The target is biotin synthesis protein BioC from Prochlorococcus.

Target sequence: MMKMDSKKWNEKIKNNFNDAAYRYLEHSYIQKFFAKKVVQLIKELNPQKKGEWIDLGSGPGILADEIEKNFSSQKVARIDFSKKMLLENKLSSKKILWDLNNDLPPEINNCSLLTSNFCIHWLNKPEKIIKNWFSKLKSGGFLIISYPTKNCFPEWKDTCRKIDIEYSGLNFLCSKELLKDFKSTEIHYSEKFNYLENFEDVYKLFRSIKNIGAQSTNCKHKTVKELKKIQKFWPKNYNNTVNLSWQIEIQIIKKL

Starting minibinder sequence: DVVDAALDAVAVEKMKDGSNNPRMYSGVKREARGRTYVLVIAITYHGEDPPDVEFVLLDADARTLATAPASAENHMGEFPAFGEEQLR

The predicted pose of the binder on its target:
């Protein structure tokens, strides 16, 4: 199988984000939950107010807005590669249009807080990029990342394996590989979350996956027969509904 | 992974009630007294009604050692104290 080159792959991912902008706002319960969770962690960390506070992969500003609501003296800069998403942010906010597959602009430095909520799994080399982000922190600064892991969607993967049909979802991050170049003393906090969604059937489930852009674009479309087989063999709840399980991790990395 | 095993064990126990409500399970690993533990928050959502929230302590073999009810609104702030009390 020939891989799409990284430039074409980046354009395809960027287009998926642009197509999903309004759906991101309306259907993002899990992302809103994690924005509130990250803010609670920030309250416990009490980061230095002097220094930059930046949300990386800000999208329409869900996390950055929640931070500003809870820290009235702070302004959070928003960086995203989608102009459409950045335009959803407050007019008064500092916004930077930037492809996060590249190292941050060199003028970004002396950061007290860097956050990235459901962003890094879209990046080509997330382990390299988060090292660059970490390098922008001042002493005592924090990098907070939240992301889906490779343990997402076990129902989908197991069903496809059982009936010999190709799994066509995204393959998310391995935390061990993501964090391999950080010292154990730099990993300040780790938390795992298993979130279980319920759907009437796999057809409603796959519509949701498509709407949030979580399907792989490198895989062949499923036929009607294949979809019916997936529905037949997908594990059922007592009332014949189906579940989709997510695993998310939050990592807090502290510069000493 | 010890956290994964703990989250699965809590999920299995919680799903015995037969409901299909959306659920969130979160877990952190802790070391205390030379042993590994997992602290879990288990949330069951009830639409617009307050969620049910429970704290669970498990050992490294995913055996439940303790549980406590938690506030629907303040459980994130209550969680550190549960961990300190259980692992003191």
């Amino acid at each position: 199988m020939m891989k799409m080159d990284s430039k074409k792959w980046n354009e395809k991912i960027k287009n998926n984000f642009n197509d999903a902008a309004y759906r991101y706002l309306e259907h993002s319960y899990i992302q809103k939950f994690f924005a509130k969770k990250v803010v609670q962690l920030i309250k416990e960390l009490n980061p230095q107010k002097k220094g930059e506070w930046i949300d990386l992969g800000s999208g329409p500003g869900i996390l950055a807005d929640e931070i500003e609501k809870n820290f009235s003296s702070q302004k959070v800069a928003r960086i995203d590669f989608s102009k459409k998403m950045l335009l959803e942010n407050k007019l008064s906010s500092k916004k930077i249009l930037w492809d996060l597959n590249n190292d941050l602009p060199p003028e970004i430095n002396n950061c007290s807080l860097l956050t990235s909520n459901f962003c890094i799994h879209w990046l080509n080399k997330p382990e390299k990029i988060i090292k660059n982000w970490f390098s922008k922190l001042k002493s005592g600064g924090f990098l907070i990342i939240s992301y889906p892991t490779k343990n997402c969607f076990p129902e989908w993967k197991d069903t496809c394996r059982k009936i010999d049909i190709e799994y066509s979802g995204l393959n998310f991050l391995c935390s061990k590989e993501l964090l391999k170049d950080f010292k154990s003393t730099e990993i300040h906090y780790s938390e795992k979350f298993n979130y279980l969604e319920n759907f009437e059937d796999v057809y409603k489930l796959f519509r949701s996956i498509k709407n949030i852009g979580a399907q792989s674009t490198n895989c062949k479309h499923k036929t009607v027969k294949e979809l019916k087989k997936i529905q037949k063999f997908w594990p059922k709840n007592y009332n014949n509904t189906v579940n989709l399980s997510w695993q998310i991790e939050i990592q807090i990395i502290k510069k000493l | 992974d010890v956290v994964d095993a703990a989250l699965d064990a809590v999920a299995v126990e919680k799903m015995k009630d037969g409901s299909n409500n959306p659920r969130m399970y979160s877990g952190v690993k802790r070391e205390a007294r030379g042993r590994t533990y997992v602290l879990v928050i288990a949330i069951t959502y009830h639409g617009e009604d307050p969620p049910d929230v429970e704290f669970v302590l498990l050992d490294a073999d995913a055996r439940t050692l303790a549980t406590a009810p938690a506030s629907a609104e303040n459980h994130m702030g209550e969680f550190p104290a549960f961990g300190e009390e259980q692992l003191r």

All structures, and every verdict on whether a swap helps, harms or leaves binding alone, are computed rather than measured.

The first round makes the binder swaps N20G and P22D, and predicted affinity is far lower. In the starting design, loop residue N20 rests against the target's N198 and hydrogen-bonds to its N239, while P22 only grazes target Y195 and L196. The variant cannot be placed reliably on the target. Glycine removes a side chain and may loosen the loop, but this round cannot separate the two swaps.

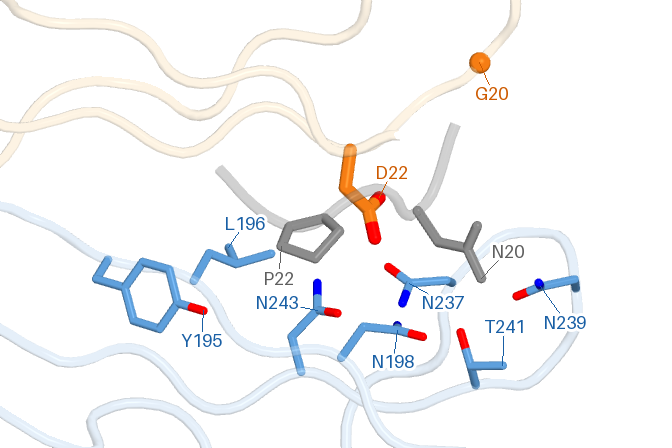
N20G and P22D laid onto the earlier pose near target Y195, L196, N198 and N239, with old side chains gray, new ones orange and target residues blue. Only one of the repeated predictions is pictured each time, with dashes for its possible hydrogen bonds; the text follows the consensus of the predictions, so the two can differ.

S26K, again made in the starting design, is predicted to impair binding severely. S26 lies in the binder's first strand, where it hydrogen-bonds to target E191 and sits against F193. Lysine might seem a good partner for a glutamate, yet no dependable complex emerges, perhaps because the long side chain lacks room.

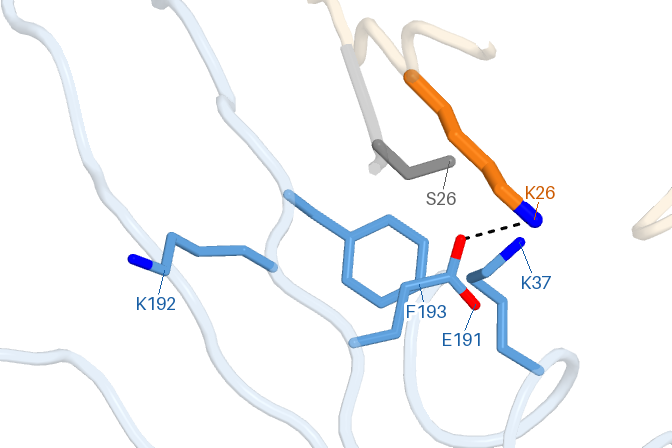
S26K beside target K37, E191, K192 and F193.

With G27A and V28T together, predicted affinity is also much lower. Binder G27 pairs its backbone with that of target K192, and V28 leans on target E191. Alanine adds a methyl group to the paired strand and threonine makes its neighbor more polar. Either could matter, as the variant has no trustworthy pose to inspect.

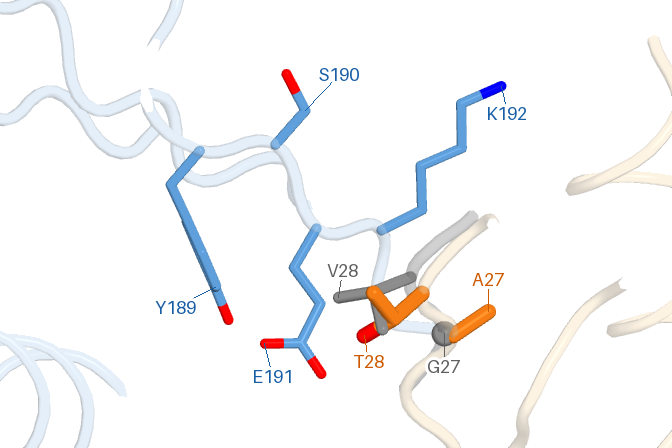
G27A and V28T alongside target Y189, S190, E191 and K192.

The fourth round tries G27Y alone, which is predicted to impair binding greatly. Where glycine forms its backbone hydrogen bond with target K192, tyrosine yields no convincing arrangement. A bulky ring plausibly cannot fit where the strands meet. The starting design remains the running best.

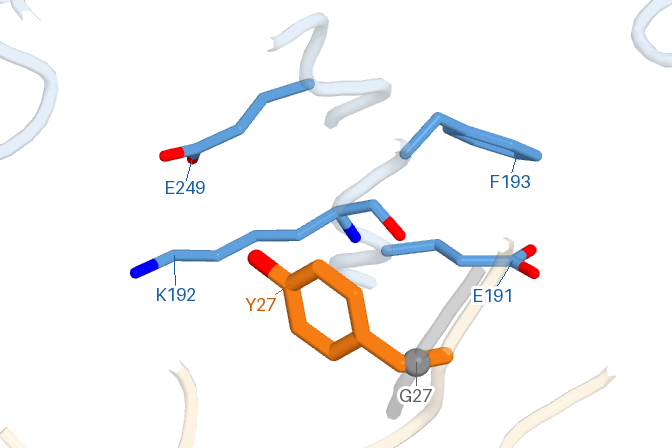
G27Y laid onto the earlier pose, with target E191, K192, F193 and E249.

Pairing D8T with Y25F gives higher predicted affinity, and both swaps are carried forward. In the binder's first helix, D8 brushes target N194, whereas T8 makes no lasting contact. On the strand, F25 keeps the backbone hydrogen bond to N194 but lacks tyrosine's packing against it. Elsewhere, binder Y45 gains contact with target Y195. That adjustment may help, though neither swap can be credited alone.

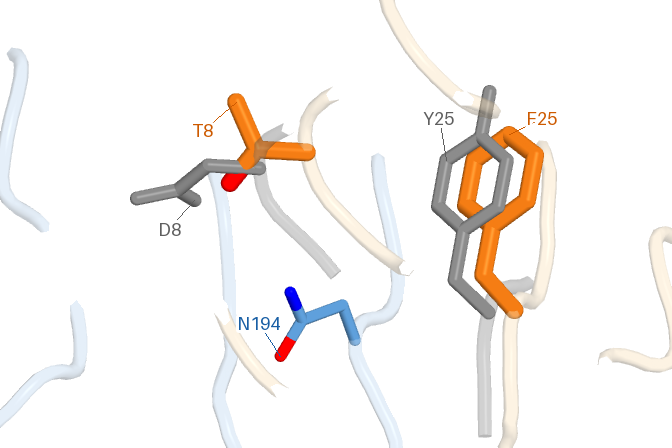
D8T and Y25F around target N194.

D4R leaves predicted affinity about the same and is not kept. Helix residue D4 forms a salt bridge with target K192 and a hydrogen bond with Q247; arginine gives up both and touches target P154. The binder shifts, so that F25 pairs its backbone with target L196 instead of N194, replacing R23 as the partner of L196. Binder V3 and L7 gain contacts with target N194 and L196, respectively, and the new arrangement may offset the lost salt bridge.

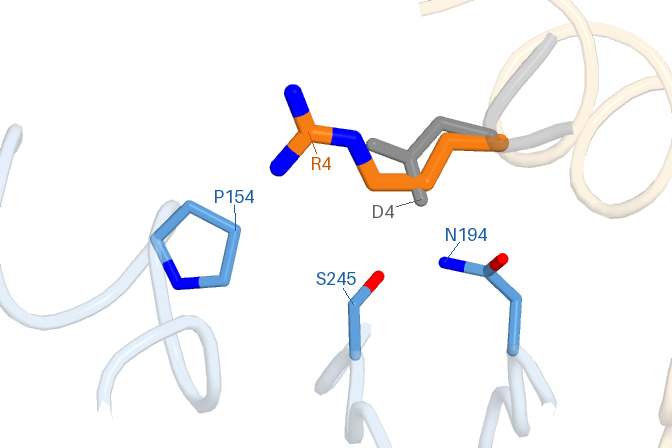
D4R with the old binder laid onto the new pose, near target P154, N194 and S245.

In the seventh round, P22D on its own is predicted to improve binding greatly, and it joins the running best. Proline at this stage lies against target Y29 and Y195. Aspartate keeps those contacts, reaches E197, and hydrogen-bonds to Y195 and the backbone of N198, which a proline side chain cannot do. Binder M76 also picks up target K36. The new hydrogen bonds probably anchor the loop. This points to N20G as the trouble in the first round, although the background has since changed.

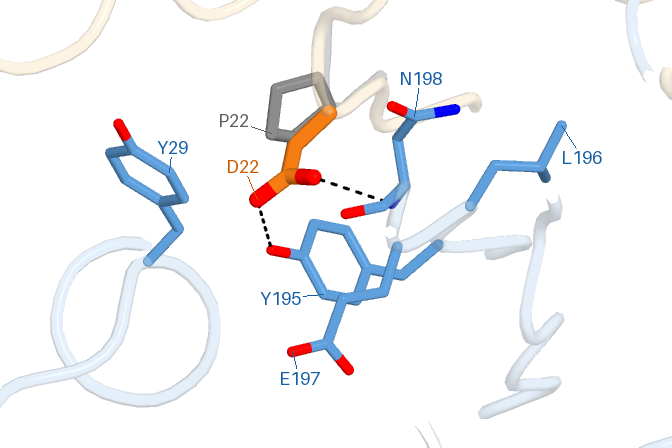
P22D among target Y29, Y195, L196, E197 and N198.

Next come N20Y and D22N, for which predicted affinity is higher; both are retained. Binder N20 only skims target N198, N239 and T241, while the larger tyrosine lies along the target loop from N237 to N239 and hydrogen-bonds to the backbone of Y238. N22 preserves the hydrogen bonds to target Y195 and N198 but leaves Y29, and binder F25 loses a contact with target L196. A neutral amide may be more comfortable than aspartate beside the target's acidic E197.

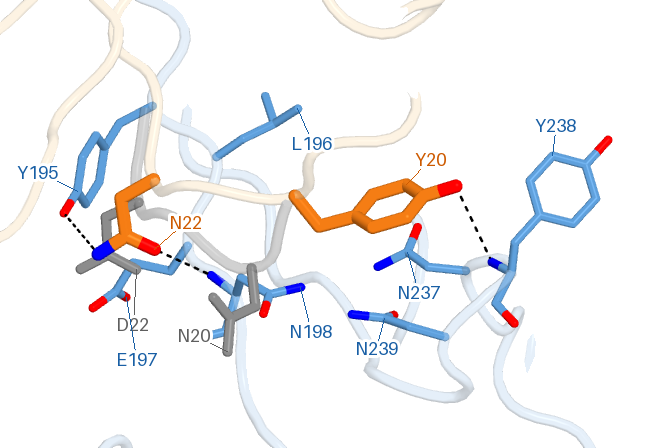
N20Y and D22N with target Y195, E197, N198 and N237 to N239.

Reversing one of these swaps, Y20N, makes little difference to predicted affinity, so the running best keeps Y20. Asparagine trades the contacts with target N237 and Y238 for a hydrogen bond to N198 and still touches N239. Since this variant retains N22, the previous gain seems to come mainly from D22N.

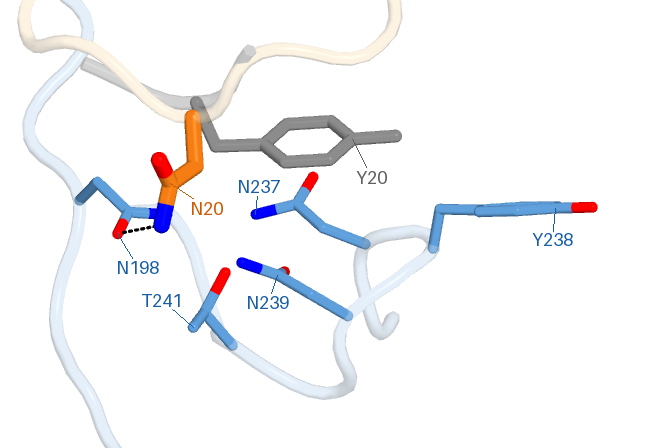
Y20N near target N198, N237, Y238, N239 and T241.

Predicted affinity is likewise about unchanged with Y20D, which is set aside. Aspartate touches only target N239, without tyrosine's hydrogen bond to Y238, while binder F25 regains target L196. Position 20 appears to accept quite different side chains, so tyrosine's broader contact need not mean a stronger interaction.

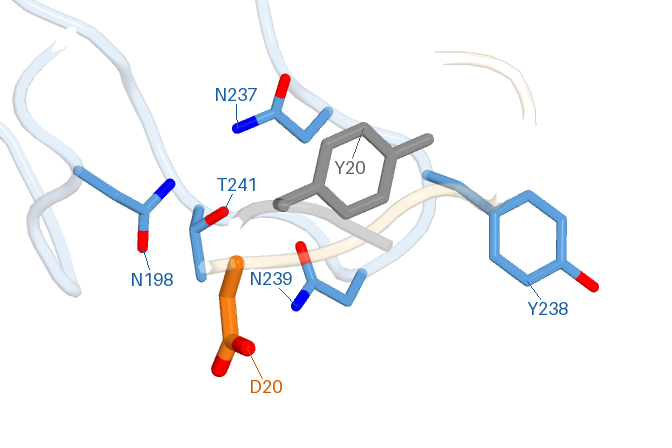
Y20D facing target N198, T241 and the loop from N237 to N239.

The swap S26D sends predicted affinity far lower and is discarded. Serine still hydrogen-bonds to target E191 and nestles against F193, but the aspartate variant finds no reliable pose. Repulsion from E191 may contribute. Because lysine fails here too, a likelier common explanation is that the site needs a small, uncharged side chain.

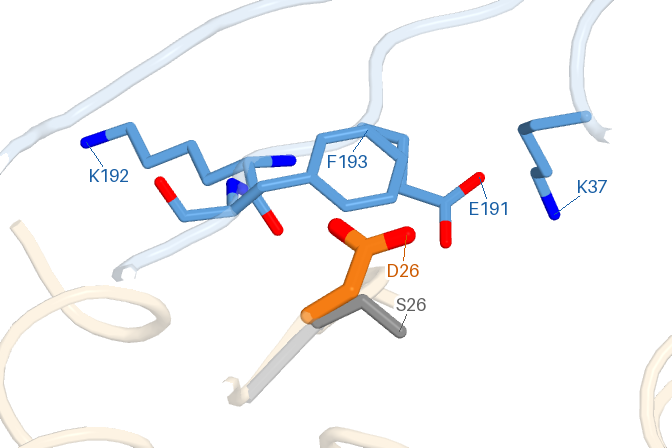
S26D laid onto the earlier pose beside target K37, E191, K192 and F193.

F25S is predicted to impair binding, and the running best stands. The backbone hydrogen bond from binder position 25 to target N194 survives, and the contact that disappears is elsewhere, between binder M76 and target K36. The local contacts do not explain the decline.

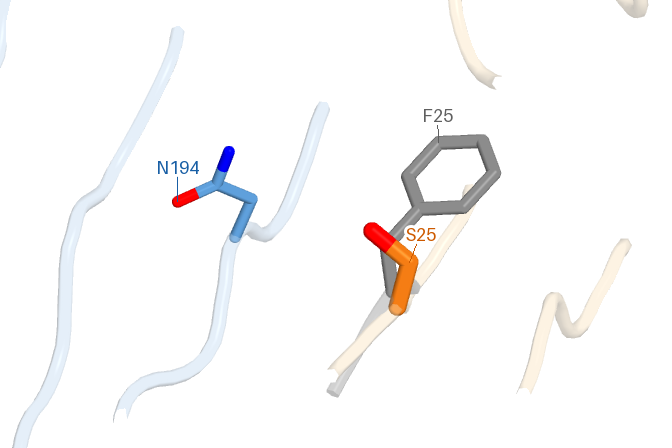
F25S opposite target N194.

At the same position, F25D gives higher predicted affinity and is carried forward. Aspartate makes the same backbone hydrogen bond to target N194, while binder N22 and Y45 both lose touch with target Y195, including the hydrogen bond from N22. These contacts do not account for the gain, but an aromatic ring is evidently not required here.

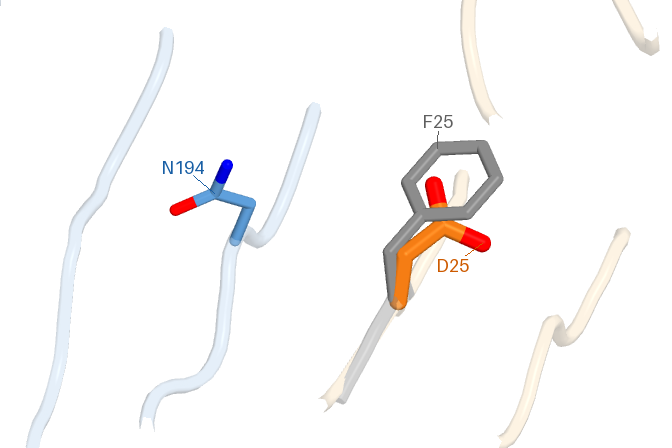
F25D opposite target N194.

Combining M24G with G27A is predicted to impair binding sharply, and neither swap is kept. Binder M24 reaches from the strand into an aromatic patch formed by target F33, F193 and Y195; glycine leaves F33 and scarcely meets F193, N194 and Y195. A27 preserves the backbone hydrogen bond to target K192. Binder L7, S26 and M76 lose packing against target K192, E191 and Q40, respectively. Uncovering the aromatic patch is a plausible cause, but G27A belongs to another failed pair as well and may share the blame.

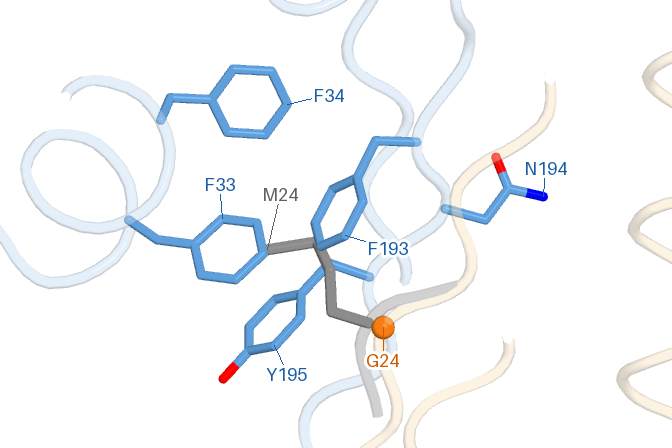
M24G against target F33, F34, F193, N194 and Y195.

The best design overall is the one from the thirteenth round, which carries D8T, N20Y, P22N and Y25D relative to the start. Its predicted affinity is far higher than the starting design's, and its interface is modelled with confidence.

Final sequence: DVVDAALTAVAVEKMKDGSYNNRMDSGVKREARGRTYVLVIAITYHGEDPPDVEFVLLDADARTLATAPASAENHMGEFPAFGEEQLR

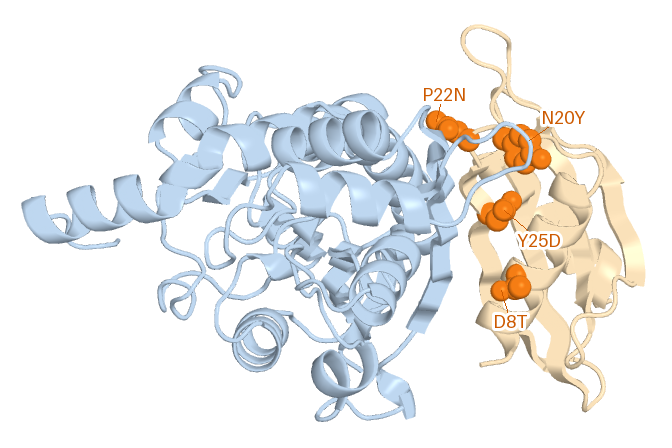
The whole final complex, with the target pale blue, the binder pale orange and side chains that differ from the start as orange spheres.

The predictions favor a binder that pairs a strand with the target's, joining the backbones of binder positions 23, 25 and 27 to target L196, N194 and K192. Along that strand, the best design keeps a hydrophobic methionine at 24 over the aromatic patch, a small serine at 26 next to target E191, glycine at 27 and valine at 28. Aspartate fares best at 25, for unclear reasons. In the preceding loop, position 22 does best with a side chain that hydrogen-bonds to the backbone of target N198, apparently asparagine more than aspartate, while position 20 accepts tyrosine, asparagine or aspartate.

Around this core, binder D1 and D4 form salt bridges with target K192, although D4 is replaceable, and binder Y45 and M76 rest on the target's helical surface at Y29 and F33. The predictions argue against a charged residue at 26, a bulky ring at 27 and serine at 25. Less certainly, since they appear only in pairs, they also argue against glycine at 20 or 24, alanine at 27 and threonine at 28.